# Fitting an antibody to a Pseudomonas SH3 domain-containing protein

A surface that mixes aromatic rings, acidic groups and small polar side chains poses a chemical problem. A binder gains by covering nonpolar atoms, but pays for any polar group it takes from water without supplying a partner. Here that surface belongs to a variant SH3 domain-containing protein from Pseudomonas, and the binder is an antibody Fv with chains VH and VL.

Target sequence: MKYVVIKSHRSEYPQPICFAKGALLTVGQRFEGHDGWQDWYLCSCQAQTPGWVPAQIIEALGVGQGRAREPYNAHELDVDPGQLIETLRALNGWYWCRRLSNGELGWLPGEVLHLQG

Starting design: VH: QVQLQESGPGLVKPSETLSLTCTVSGGSIDLSSYAWGWIRQPPGKGLEWIGSILLSGYTEYNPSLKSRVTISVDTSKNQFSLKMNSMTAADTAVYYCARMSLLSRDKYRRRPHFYIDYWGQGTLVTVSS VL: QSALTQPPSVSGAPGQRVAISCTGSSAKIGGGNYIHWYQQLPRTAPKLLIYGNSNRPSGVPDRFSGSQSGTSASLVITGLQPEDEADYFCQSSGGGFLRQVFGTGTKVTVL

Predicted structure:
């Protein structure tokens, strides 16, 4: 699906968490949205700075422990209004996107995107 | 009601190691939703963050103190601890432990912002021969 | 370690309004950062007064309010009471993931 950016977005994470399928995770605080079963968890992986991970990515291994069901990269795009975006996946209100102008991949919150009619 | 209480020596000799423990009551430290911190306040002066720990074991320390500080968690005792090596007179202060809560926000996946929702009572540590 | 700047002291008569500023770099205030405030009564531990710029936890009187604009935050006390005589500290993130930075502190005196 193709979208246009209607609101600026800037990443606040200089070193977003990134890991391969099967990586061991320490699973921390749940970020509570309005429907808690699609929440994000604050996870640690090796020596990386902790980051938010969608619950769908986490296979629970016990209290506070998990394993990555698939590869995950928390990188976000920096965008301004008018930029054209292709969405590739949706998780918990965020879209894994490609910027059409340069092919860069990254997450954007759905609130900054408008479906191109 | 969650309460935090510091324990440890009130007097430490120069060059020795300070060891403090924070005991959490009225709630469990084995909660993944909080960070646990140490703050100090020299007499008549301001507050200085020493460091904090997540339940995962991930720690961050004040860069000016990092070389001599270790913070650890013992969930079986509902406690977390501070160890500070090579104490000097400049380290004389009231030491507080703290529970840090993550600020809830509308915008998903923003950088975490912590505030302290509960402070310990504080324990004075004097560094003197 | 950089600190947030606060006036060393402010004073007011009972019933008056006082305001405490908290200023720092644009990286510390505004731009997605939040300011929290703590009250420290004489010879006691600090206590949470305001979090997330303007939220009052249960039990904090509504005469305490917080706001943020630009690179400055403000704590306002209206209807100043004798029991409000205390030290007040602002706090924000210090970079990193867990790092915290406190303001220099403001003593409020009730005349």

All structures and binding outcomes here are computed predictions, not laboratory measurements. Residues are numbered sequentially along each chain, not by an antibody scheme. Each trial makes a change to the incumbent, the best design so far.

## CDR-H3 and CDR-H1

Would you keep VH P112V or drop it? Prediction: keep it, as binding improves.

VH Pro112, in CDR-H3, rests against target Tyr13. Valine instead meets target Trp52 and forms a backbone hydrogen bond to Tyr13, plausibly because it has the amide hydrogen that proline lacks. VH Arg110 and Arg111 give up their own backbone bonds to Tyr13, while VH Lys107 reaches target Trp37, so the benefit may involve the whole loop. This variant becomes the incumbent.

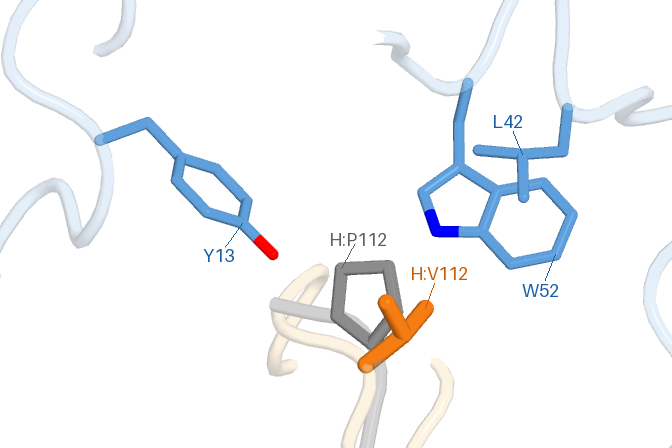
VH P112V is shown with the old side chain in gray, the new one in orange, and target Tyr13, Leu42 and Trp52 in blue. Throughout, dashed lines are the polar contacts of just the one model drawn; the text counts only contacts that most of the models share.

Imagine the incumbent altered only by VH S32D: how would its affinity compare? Prediction: roughly unchanged.

Serine and aspartate both lie against target Gly28, so the added charge in CDR-H1 appears to find no partner. Serine stays.

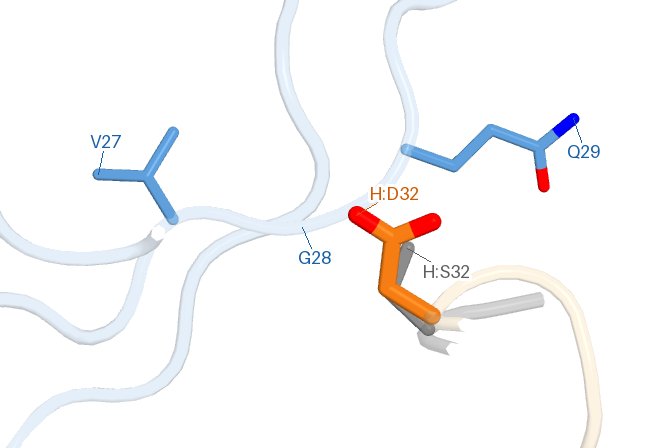
VH S32D is shown beside target Val27, Gly28 and Gln29.

Does VH S33T leave affinity intact? Prediction: yes, it is about the same.

Threonine touches target Gln29 just as serine does, and its extra methyl group seems to add little to CDR-H1. The incumbent stands.

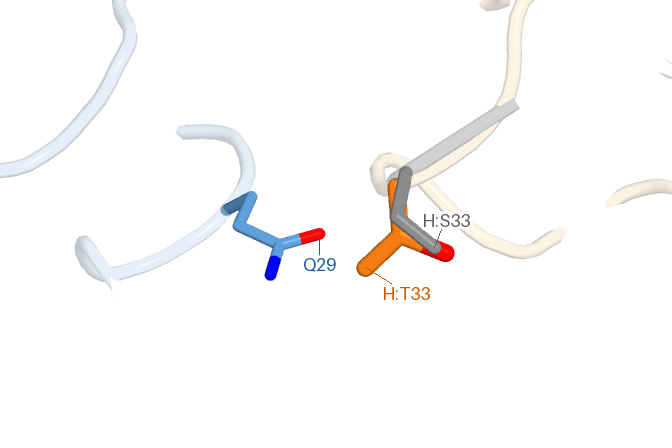
VH S33T is shown beside target Gln29.

## The aromatic residues of CDR-H2 and CDR-L3

Is binding tighter or looser after VH Y58D? Prediction: far looser.

VH Tyr58, in CDR-H2, covers target Gln48, Thr49 and Pro50. With aspartate, the binder cannot be placed reliably, so there are no new contacts to read. A short, charged group is probably a poor substitute for a broad ring against this loop. Tyrosine stays.

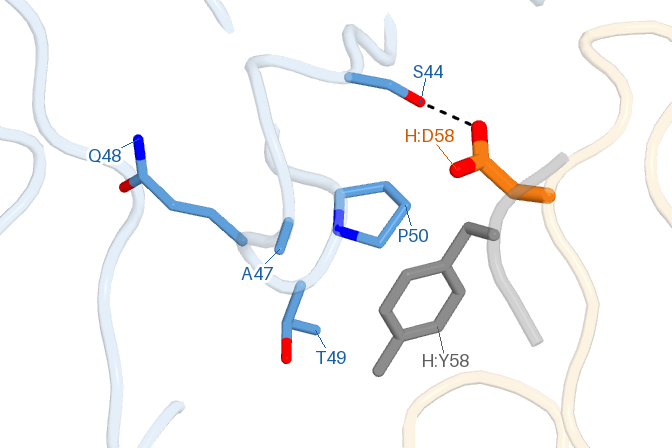
VH Y58D is shown with target Ser44, Ala47, Gln48, Thr49 and Pro50.

Should VL F97L be kept or dropped? Prediction: dropped, because binding suffers.

VL Phe97, in CDR-L3, spans target Tyr13, Leu42, Thr49 and Pro50. Leucine retains only Pro50, suggesting that a nonpolar side chain also needs the ring's breadth here.

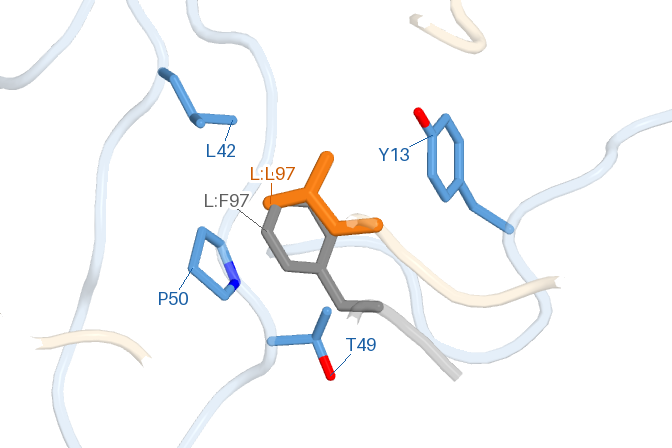
VL F97L is shown with target Tyr13, Leu42, Thr49 and Pro50.

## CDR-H3 and CDR-H2

Suppose the only difference from the incumbent is VH R110Y: what happens to affinity? Prediction: it falls sharply.

VH Arg110, in CDR-H3, lies against target Trp40 and Trp94, makes a backbone hydrogen bond to Trp52 and forms a salt bridge with Glu76. The tyrosine variant yields no trustworthy model of the complex. Its rigid, neutral ring probably suits this aromatic and acidic site much less than a flexible cation does. Arginine stays.

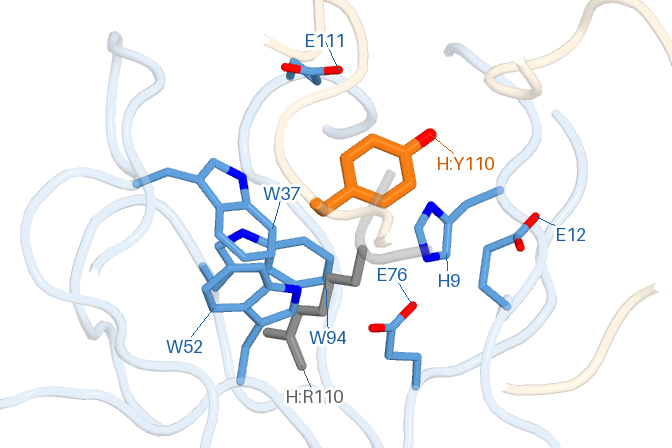
VH R110Y is shown with target residues including Glu12, Trp37, Trp52, Glu76 and Trp94.

Does affinity survive VH K107W intact? Prediction: no, it drops.

VH Lys107 contacts target Asp35 and Trp37 and makes a backbone hydrogen bond to Trp94. Tryptophan settles among target Phe31, Trp37, Trp40 and Trp94, but loses that bond and the acidic neighbor. Those losses may outweigh the extra aromatic contact, and lysine stays.

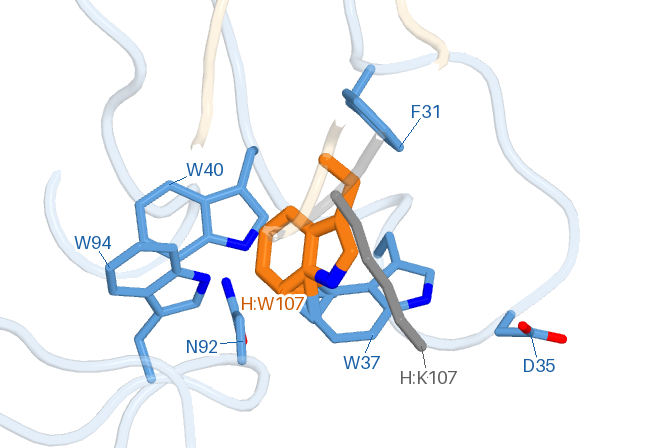
VH K107W is shown with target Phe31, Asp35, Trp37, Trp40, Asn92 and Trp94.

Does VH S56G tighten or loosen binding? Prediction: neither, really.

VH Ser56, in CDR-H2, touches target Thr26 and hydrogen-bonds to Ser44, whereas glycine only grazes Thr26. The bond seems to be worth little, perhaps because water serves as well. The incumbent is unchanged.

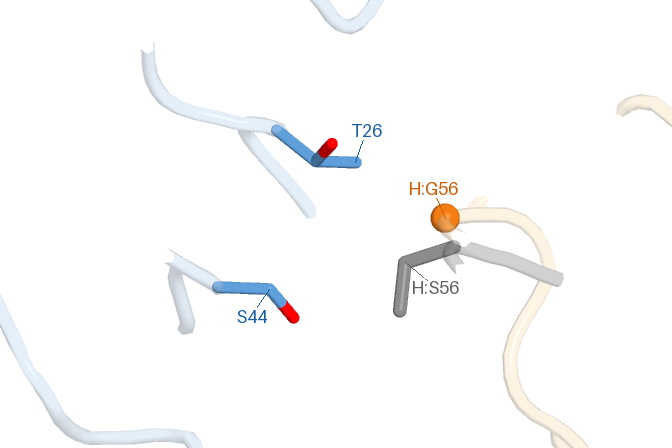
VH S56G is shown with target Thr26 and Ser44.

Is VH R111K a change to keep or to drop? Prediction: one to keep, since binding improves.

VH Arg111, in CDR-H3, contacts target Glu12 and Tyr13, with a backbone hydrogen bond to Glu12. Lysine preserves the positive charge but, in this trial, simply rests against Glu12. The contacts do not explain the gain. Lysine joins the incumbent.

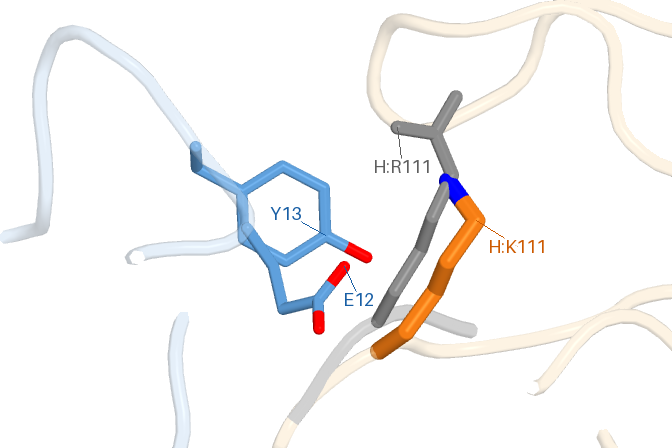
VH R111K is shown with target Glu12 and Tyr13.

Picture the incumbent with VH L54A: how does its affinity compare? Prediction: it is higher.

VH Leu54, in CDR-H2, only brushes target Pro50, and alanine makes no lasting contact. Nearby, however, VH Leu55 now reaches target Thr26 and Gly28, and VH Ser32 gains a backbone-to-backbone hydrogen bond with target Gln29. Other contacts go, including that of VH Ser33 with Gln29. Removing bulk may let the neighbors seat better. Alanine is carried forward.

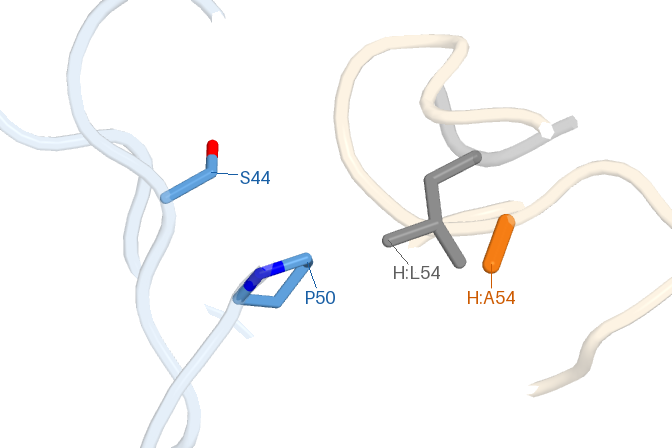
VH L54A is shown with target Ser44 and Pro50.

Does VH S56A leave affinity where it is? Prediction: no, affinity increases.

In this incumbent, VH Ser56 hydrogen-bonds to target Thr26 and Ser44. Alanine trades those bonds for packing against Thr26. Given the neutral result with glycine on an earlier incumbent, the hydroxyl looks dispensable, while a methyl group may offer contact without the cost of stripping water from a polar group. Alanine enters the incumbent.

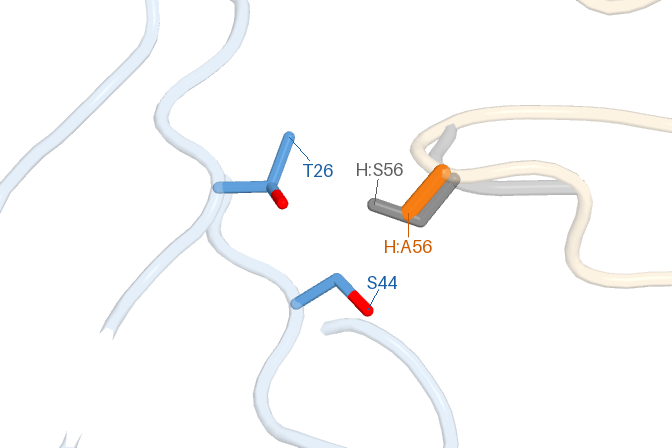
VH S56A is shown with target Thr26 and Ser44.

## CDR-L3, CDR-H3 and CDR-H1

Tighter or looser after VL F97V? Prediction: looser.

VL Phe97 now covers target Leu42, Thr49 and Pro50. Valine touches Tyr13 and Thr49 but misses Leu42 and Pro50, and VH Arg110 loses its backbone bond to target Trp52. As with leucine, a smaller aliphatic group seems unable to replace the ring, so phenylalanine stays.

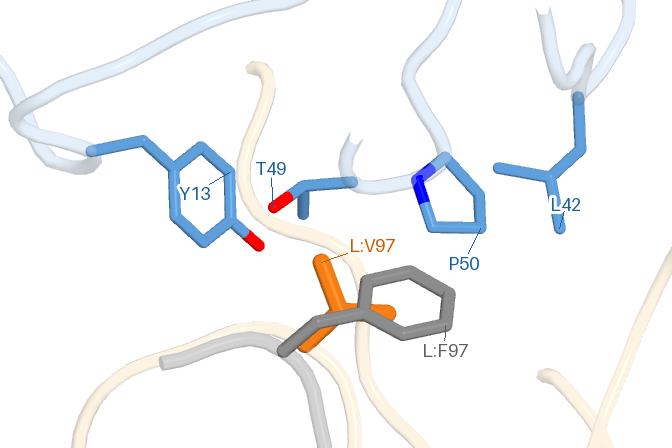
VL F97V is shown with target Tyr13, Leu42, Thr49 and Pro50.

Would you adopt VH R109Y or discard it? Prediction: discard it, as binding weakens.

VH Arg109, in CDR-H3, only skims target Glu12 and Trp94, and tyrosine finds no stable contact. Meanwhile, VH Tyr108 leaves target Pro109 and VH Lys111 leaves target Tyr13. The cost may be indirect, through loop shape or lost positive charge.

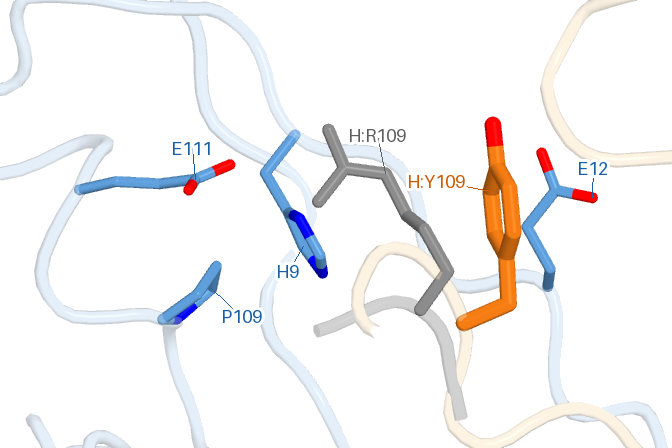
VH R109Y is shown with target His9, Glu12, Pro109 and Glu111.

If a variant differs only by VH R110I, how does its affinity compare? Prediction: it is lower than the incumbent's.

Besides its tryptophan contacts and salt bridge to target Glu76, VH Arg110 now hydrogen-bonds to target Tyr72 and the backbone of Ala74. Isoleucine fits against target Trp40, Trp52 and Trp94 and makes a backbone bond to Tyr13. Its side chain cannot replace the polar links, which probably explains the loss. Arginine remains.

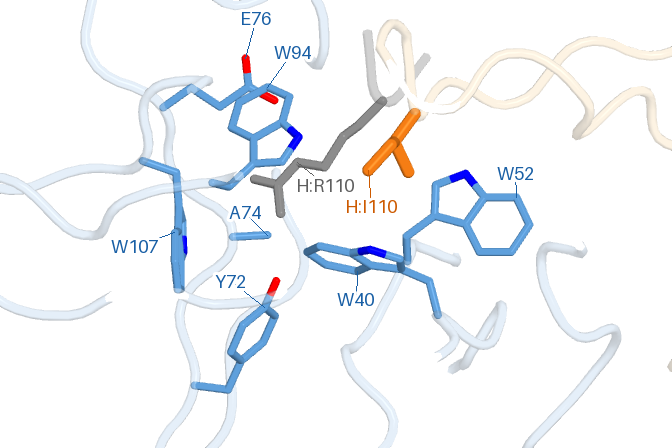
VH R110I is shown with target residues including Trp40, Trp52, Tyr72, Ala74, Glu76 and Trp94.

Is affinity preserved with VH R110H? Prediction: no, it declines.

Histidine contacts target Trp37, Trp40 and Trp94 and hydrogen-bonds to Glu76, but lacks arginine's salt bridge and its bonds to Trp52, Tyr72 and Ala74. A new salt bridge from VH Lys111 to target Glu12 apparently does not compensate. Histidine is probably too short and too seldom charged, and the incumbent stands.

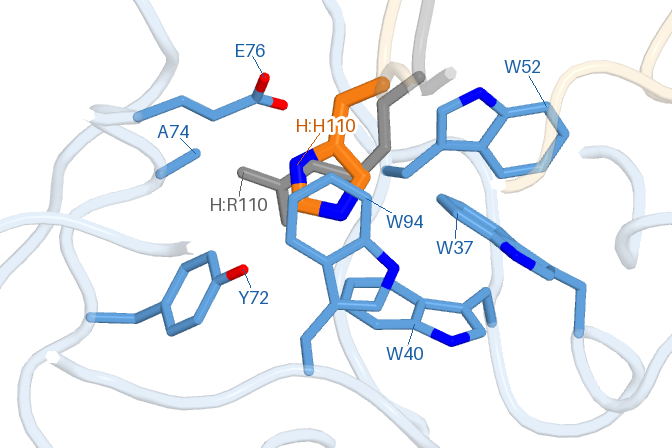
VH R110H is shown with target Trp37, Trp40, Trp52, Tyr72, Ala74, Glu76 and Trp94.

Will binding be tighter or looser with VH S32A? Prediction: looser.

The backbone hydrogen bond between VH Ser32 and target Gln29 disappears, leaving alanine in faint contact with target Val27, Gly28 and Gln29. Alanine has the same backbone groups, so the effect is presumably indirect. A polar side chain may help position CDR-H1, which would fit the tolerance of aspartate on an earlier incumbent. Serine stays.

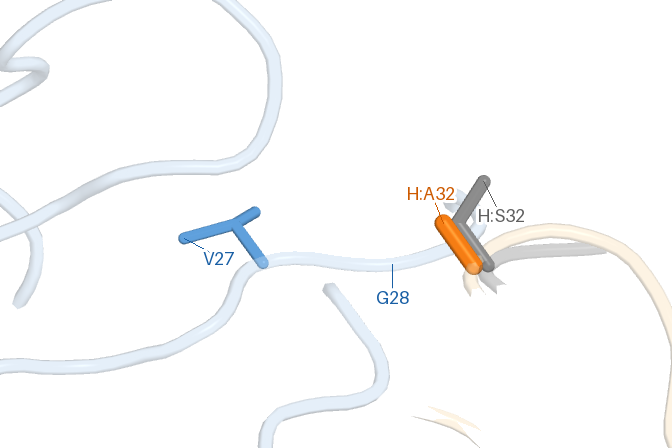
VH S32A is shown with target Val27 and Gly28.

## The whole interface

The best design carries VH L54A, S56A, R111K and P112V. It is predicted to bind far better than the starting design, with moderate confidence in the modelled interface.

Final design: VH: QVQLQESGPGLVKPSETLSLTCTVSGGSIDLSSYAWGWIRQPPGKGLEWIGSIALAGYTEYNPSLKSRVTISVDTSKNQFSLKMNSMTAADTAVYYCARMSLLSRDKYRRKVHFYIDYWGQGTLVTVSS VL: QSALTQPPSVSGAPGQRVAISCTGSSAKIGGGNYIHWYQQLPRTAPKLLIYGNSNRPSGVPDRFSGSQSGTSASLVITGLQPEDEADYFCQSSGGGFLRQVFGTGTKVTVL

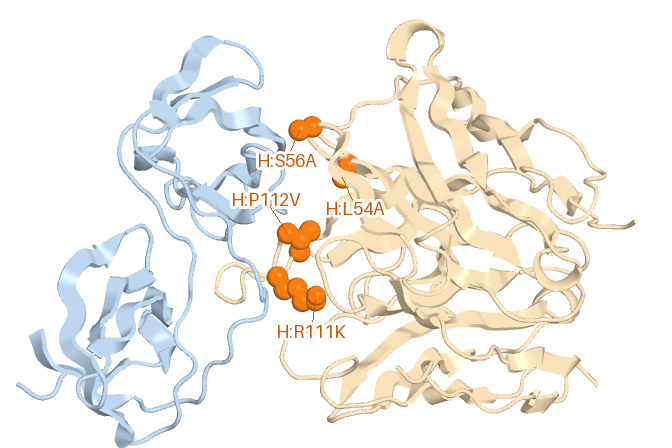
The final complex is shown with the target in pale blue, the binder in pale orange and the side chains that differ from the start as orange spheres.

What does this target want from a binder? The predictions favor VH Arg110, a long cation that lies against target Trp40 and Trp94 while pairing with Glu76. They also favor aromatic rings, VH Tyr58 and VL Phe97, over target Thr49 and Pro50.

Around these anchors, they favor small side chains, VH Ala54 and Ala56, on either side of VH Leu55, which spreads across the target strands bearing Thr26 and Ser44. In CDR-H3 they prefer VH Val112, with its backbone bond to target Tyr13, and the basic VH Lys107, Arg109 and Lys111. In CDR-H1 they favor a small polar residue such as VH Ser32.

The predictions argue most strongly against aspartate at VH 58 and tyrosine at VH 110. They also disfavor isoleucine or histidine at VH 110, smaller aliphatic groups at VL 97, tryptophan at VH 107, tyrosine at VH 109 and alanine at VH 32.